Designing a nanobody against a GyrI-like protein

The target is a GyrI-like domain-containing protein from Bacillales: MHRRLSDIPSVVSPEILLGLSYHAKLGGKGFTHYAAVKVANINKIPDHMVSLSVPKLTYAQTEHNKGQSVKHSYDNLYEWIRNEGYQENNVDGLTHFEQYPMKQDPYDTDPEFTILVPVTK

The starting binder is a nanobody, numbered sequentially along its chain: QVQLQESGGGLVQAGGSLRLSCKASGISFGNVITTWYRQAPGKERELVALIERSGLTSTVDSVKGRFTISRDNVQNTVYLEMNNLKPEDTAVYYCNALLPASGVEYWGQGTQVTVSS

Structure prediction before any mutation:
Amino acid sequence: MHRRLSDIPSVVSPEILLGLSYHAKLGGKGFTHYAAVKVANINKIPDHMVSLSVPKLTYAQTEHNKGQSVKHSYDNLYEWIRNEGYQENNVDGLTHFEQYPMKQDPYDTDPEFTILVPVTK
Amino acid sequence: QVQLQESGGGLVQAGGSLRLSCKASGISFGNVITTWYRQAPGKERELVALIERSGLTSTVDSVKGRFTISRDNVQNTVYLEMNNLKPEDTAVYYCNALLPASGVEYWGQGTQVTVSS
Repeated sequence: MHRRLSDIPSVVSPEILLGLSYHAKLGGKGFTHYAAVKVANINKIPDHMVSLSVPKLTYAQTEHNKGQSVKHSYDNLYEWIRNEGYQENNVDGLTHFEQYPMKQDPYDTDPEFTILVPVTK
Repeated sequence: QVQLQESGGGLVQAGGSLRLSCKASGISFGNVITTWYRQAPGKERELVALIERSGLTSTVDSVKGRFTISRDNVQNTVYLEMNNLKPEDTAVYYCNALLPASGVEYWGQGTQVTVSS
């Protein structure tokens, strides 16, 4: 994504790299992960890229900092969701959503990022 | 340098069990999405089981109840425990690690599993 950012027209928030994870229901059809950037419109799709549309959703979120356990950050967020009376809202198989600083090395093996889980009350 | 190394494959009779291991260096399994794939001769590579960084697991229906994926963060190893093996499970099994921020995948060399009838 970093090498190709200039190839993408209409980027809205170039400082944010998105990570979207989609699960087929009940493990039957597999798992898809996208590294993406947000765009204002889809007029031209660069070679070897795809577009996807994410409906407006409500999210519970938390910050994950370098050196923290990723599992622990997710566990804490899911615990908060349950304690506050929310339920997960996995529209079209989207289970979670992450935001990474574009300045951060995408190959960093101990990254910081924001975790977002779609929810309903 | 990220490296994944599978082990534990071999020849086993139908109904038998094997445990595959994938040991990583240069990356922690706690920071990647880890998937076991398999590829039989003449077939496309297919997902078998996955474990997310959160620890949530999933398996495909054809192996549900027979295969279990697990992770040991202290030894930095992911396992695939395979029980009640069938001849159709014969394949090369690959460990895959996905780094979510880049979308980059790292692959092991594969380990052969052969199930005789």

All structures and binding outcomes here are computed predictions, not measurements.

We begin with A101W in the binder's CDR3, where alanine rests against target Y100 and P106. The model predicts impaired binding relative to the starting design, which remains the current lead. The tryptophan lies against target G19, H33 and Y100 and forms backbone hydrogen bonds with S21 and H96, but the whole nanobody sits differently. The large ring probably cannot fit the original arrangement.

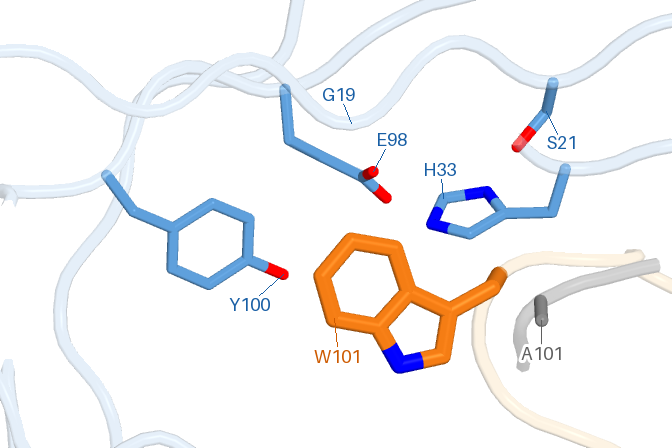
A101W near target G19, S21, H33, E98 and Y100, with the old binder laid onto the new pose, the old side chain gray, the new one orange and target residues blue. Throughout, dashed lines are the polar contacts of just the one model drawn; the text follows the consensus of the predictions, so the two can differ.

G26L replaces a CDR1 glycine that only grazes target T109. The binder with G26L is predicted to be comparable to the current lead, so glycine stays. Leucine also just brushes T109, suggesting that the added hydrophobic surface finds little to cover.

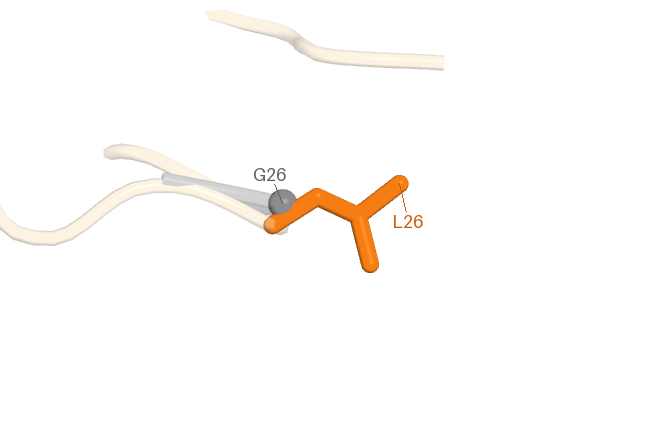
G26L, with no target residue close enough to be drawn.

Next door, I27T changes an isoleucine that leans on target T109. The computed verdict is neutral, and the substitution is not kept. Threonine, also branched but smaller and more polar, maintains the contact, so isoleucine's extra hydrophobicity seems unnecessary.

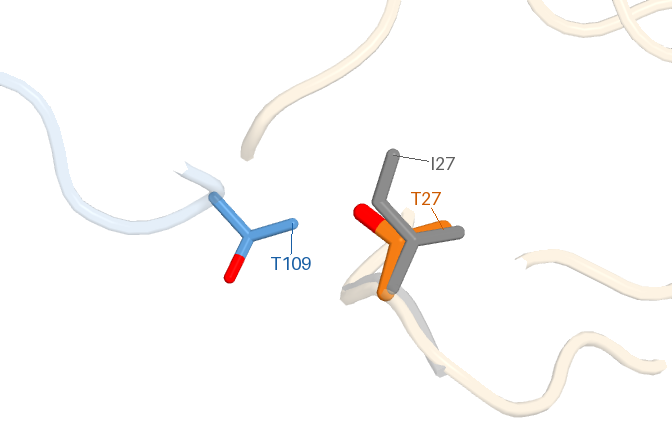
I27T beside target T109.

S102R alters a CDR3 serine lying against the target loop residues P106 and Y107. If it is introduced, binding is expected to suffer, and the current lead stands. No reliable pose emerges, so arginine's contacts cannot be read. A long, charged chain may be hard to accommodate so close to two rings.

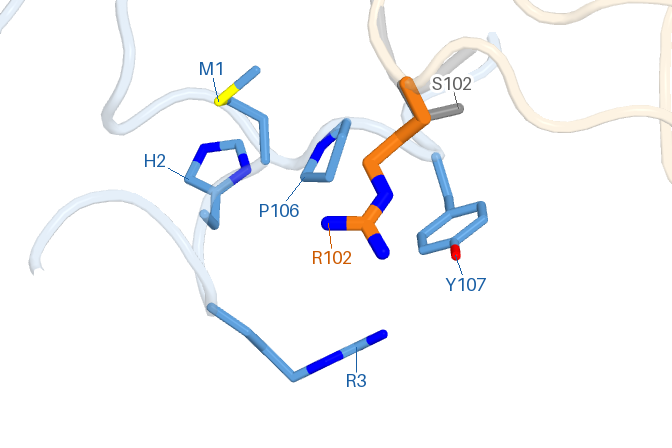
S102R with target M1, H2, R3, P106 and Y107.

R53K tests a CDR2 arginine that touches target V70, forms a salt bridge with E98 and hydrogen-bonds to Y100. The model predicts essentially unaltered binding, and arginine is retained. Lysine preserves the V70 contact and the salt bridge but loses the hydrogen bond. A positive charge on a long chain therefore appears sufficient.

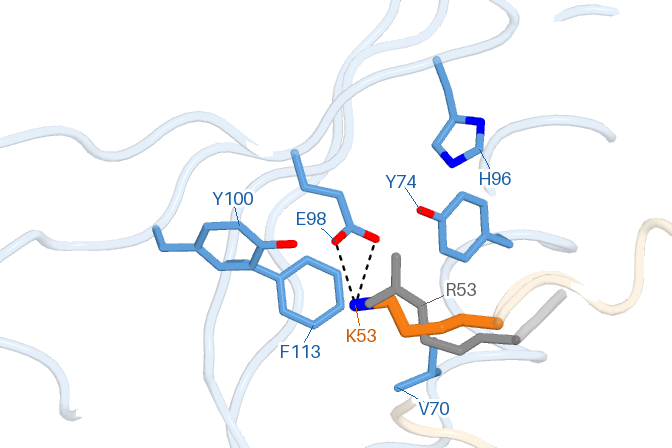
R53K among target V70, Y74, H96, E98, Y100 and F113.

F29L changes a CDR1 phenylalanine with no lasting contact to the target. This candidate is predicted to match the current lead and is set aside. Leucine makes no consistent contact either, as we might expect of a position outside the interface.

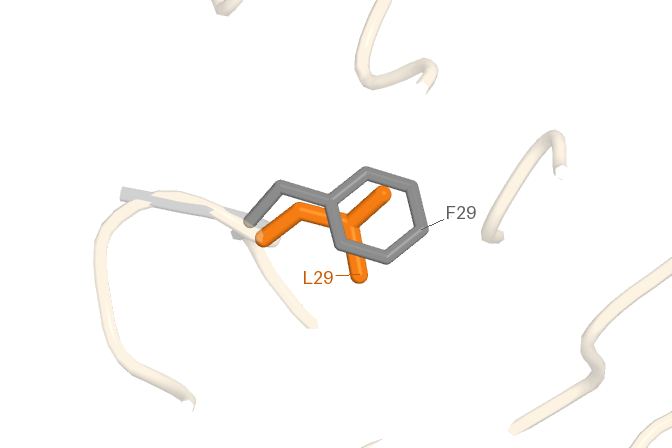
F29L, with no target residue within drawing range.

Y106P replaces a CDR3 tyrosine that only skims target Y107. The predicted verdict is a loss, so tyrosine stays. Proline has no stable contact with the target, but losing so faint a touch hardly explains the result. Proline restricts the backbone and lacks an amide hydrogen, so it may disturb the base of CDR3.

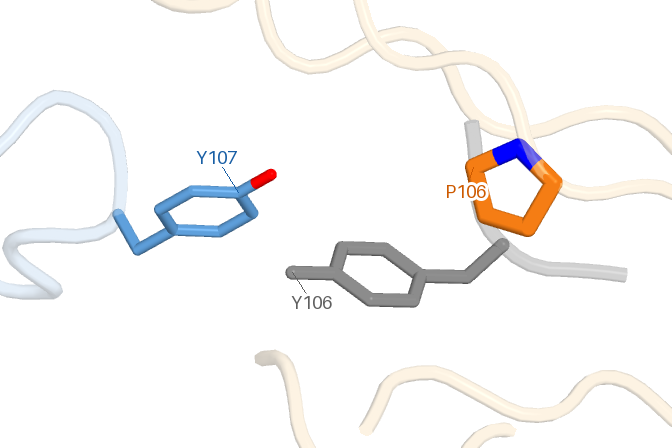
Y106P near target Y107.

P100H removes a CDR3 proline whose backbone hydrogen-bonds to target H33. If histidine takes its place, the forecast is weaker binding, and the current lead is unchanged. The model cannot place this binder with confidence. Proline may hold the loop in a useful shape, or histidine may simply be too large; this candidate cannot distinguish the two.

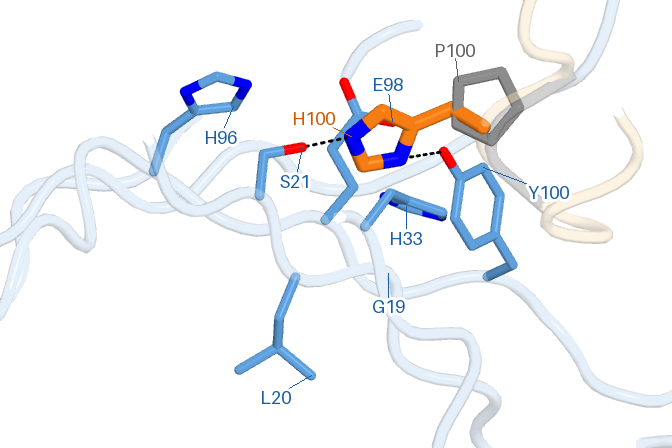
P100H with target S21, H33, H96, E98 and Y100 among the residues drawn.

L50I changes a CDR2 leucine that sits against target F31. The model reports about the same predicted binding, so leucine remains. Isoleucine meets F31 too, and the two equally sized hydrophobic side chains appear interchangeable against this aromatic ring.

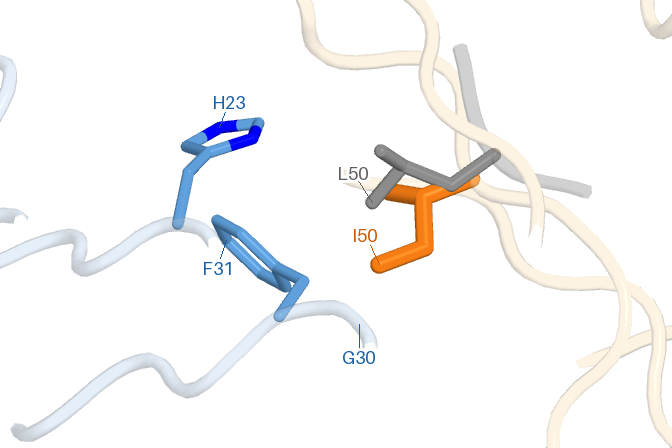
L50I near target H23, G30 and F31.

N31R replaces a CDR1 asparagine that contacts target T109 and hydrogen-bonds to its backbone. The binder with N31R is predicted to be on a par with the current lead and is not carried forward. Arginine touches target V70 and T109, hydrogen-bonds to the backbone of Q68 and forms a salt bridge with D110. These additions may be offset by the lost T109 hydrogen bond and the cost of immobilizing and desolvating a flexible, charged chain.

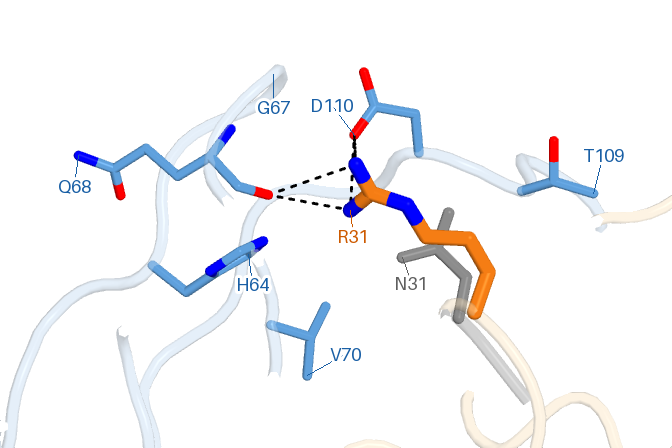
N31R with target H64, G67, Q68, V70, T109 and D110.

S54G removes the side chain of a CDR2 serine that presses against Y74 on a target helix. The computed verdict is a gain, and this candidate becomes the current lead. Glycine only grazes target V70, K71 and Y74, but elsewhere binder L50 now reaches target H23 and binder R53 reaches target F113. Less bulk, or glycine's greater backbone freedom, probably lets CDR2 settle more closely onto the target.

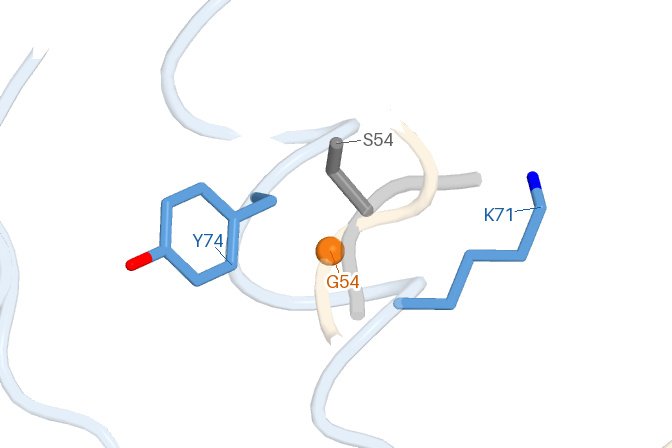
S54G beside target K71 and Y74.

On this background, S58N changes a CDR2 serine in faint contact with target H23. If it is introduced, no real change in binding is expected, and serine is kept. Asparagine does form a hydrogen bond with H23, but it may merely replace similar bonds to water.

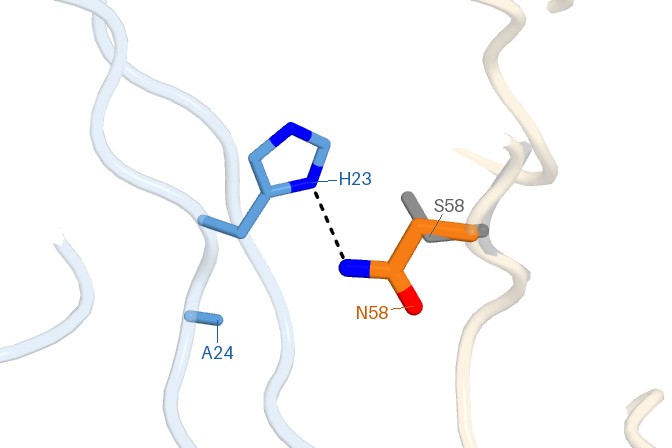
S58N near target H23 and A24.

L50V shortens the binder leucine that now contacts both target H23 and F31. The model predicts improved binding, and the current lead becomes S54G + L50V. Valine touches only F31, and binder D61 loses its contact with target G27. In exchange, binder I33 meets target H33, framework L47 meets target F31, and binder E52 hydrogen-bonds to target S21. The smaller side chain likely lets its neighbours approach. Isoleucine, as large as leucine, gave no predicted benefit, although it was tried before S54G.

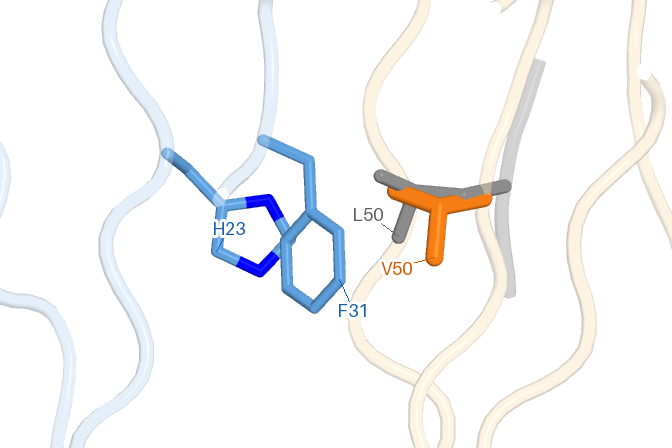
L50V beside target H23 and F31.

S102A removes the hydroxyl from a binder serine that, in the current lead, lies against target P106 and Y107 and shares a backbone-to-backbone hydrogen bond with P106. This candidate is predicted to be a stronger binder, making S54G + L50V + S102A the current lead. Alanine keeps both packing contacts, though the hydrogen bond no longer appears. Together with the arginine result, this suggests that the two rings prefer a small, nonpolar partner.

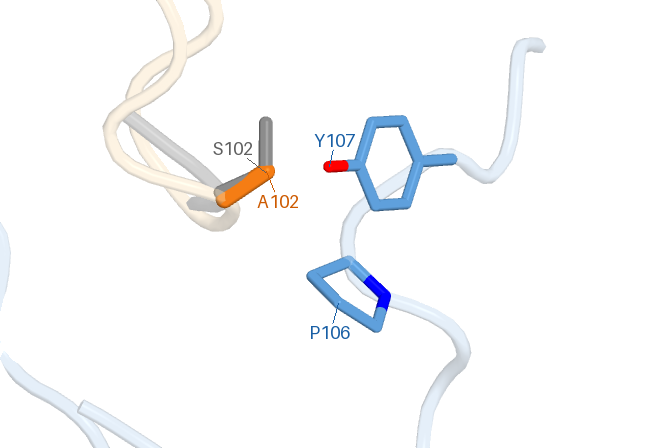
S102A against target P106 and Y107.

S58N now returns in a different setting, where the binder's serine both touches target H23 and hydrogen-bonds to it. The predicted verdict is neutral, so serine stays. Asparagine keeps the contact but not the hydrogen bond. Having gained that bond on one background and lost it on another with little predicted effect, we can infer that it contributes little.

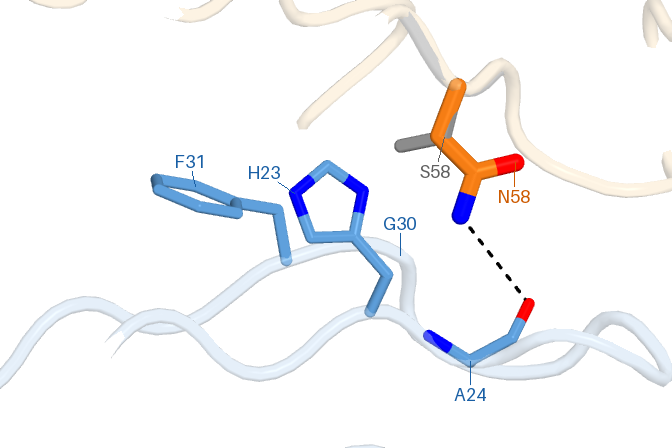
S58N with target H23, A24, G30 and F31.

V50Y puts an aromatic ring in place of the binder valine resting on target F31. If it is introduced, binding is expected to be far weaker, and valine is retained. Tyrosine contacts target H23 and F31 and hydrogen-bonds to H23. Binder L47, L56 and P100 also gain contacts with target G30, Y78 and H33, respectively. However, binder E52 loses its hydrogen bond to target S21 and its packing against H23 and H96. The bulky ring probably displaces E52, consistent with position 50 having little room to spare.

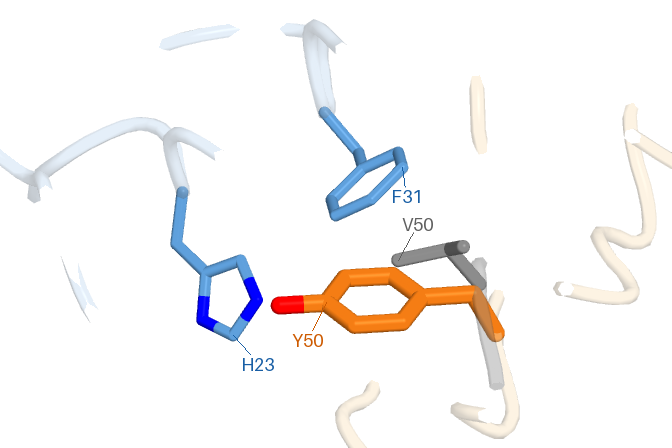
V50Y beside target H23 and F31.

The best design overall is S54G + L50V + S102A. It is predicted to bind far better than the starting nanobody, although its modelled interface is only moderately confident.

Its sequence is: QVQLQESGGGLVQAGGSLRLSCKASGISFGNVITTWYRQAPGKERELVAVIERGGLTSTVDSVKGRFTISRDNVQNTVYLEMNNLKPEDTAVYYCNALLPAAGVEYWGQGTQVTVSS

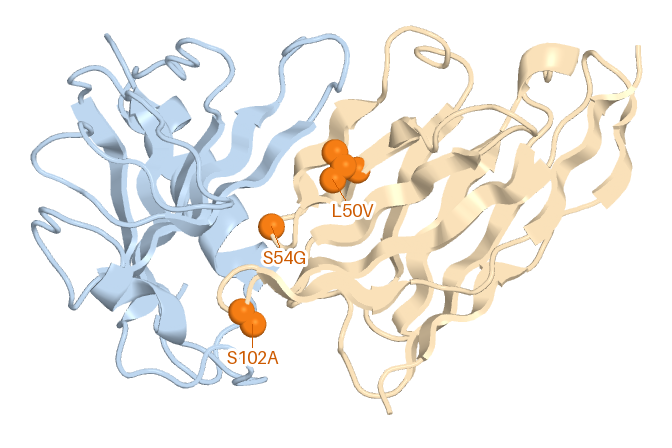
The final complex, with the target pale blue, the binder pale orange and side chains that differ from the start as orange spheres.

What does this target want from a binder? The predictions favor a close fit of CDR2 and CDR3 against its strands and the P106–Y107 loop. Hydrophobic binder residues I33, L47 and V50 cover target F31, while binder I33 and L98 meet target H33. Binder E52 hydrogen-bonds to target S21 and H23, with binder L56 and S58 also against H23. Binder position 53 supplies a long, positive side chain, arginine or lysine, opposite target E98. Binder L99, A101, A102 and V104 present nonpolar surface to target Y100, P106 and Y107. Several of these binder positions were never varied, so their roles rest on modelled contacts alone.

The predictions also favor small residues at the tight spots: valine at binder position 50, glycine at 54 and alanine at 101 and 102. They argue against large side chains at 50, 101 and 102, against histidine for the proline at 100, and against proline at 106. The substitutions tried in CDR1 and at position 58 make little predicted difference. Here, making room for neighbouring residues appears more useful than adding contacts with a larger side chain.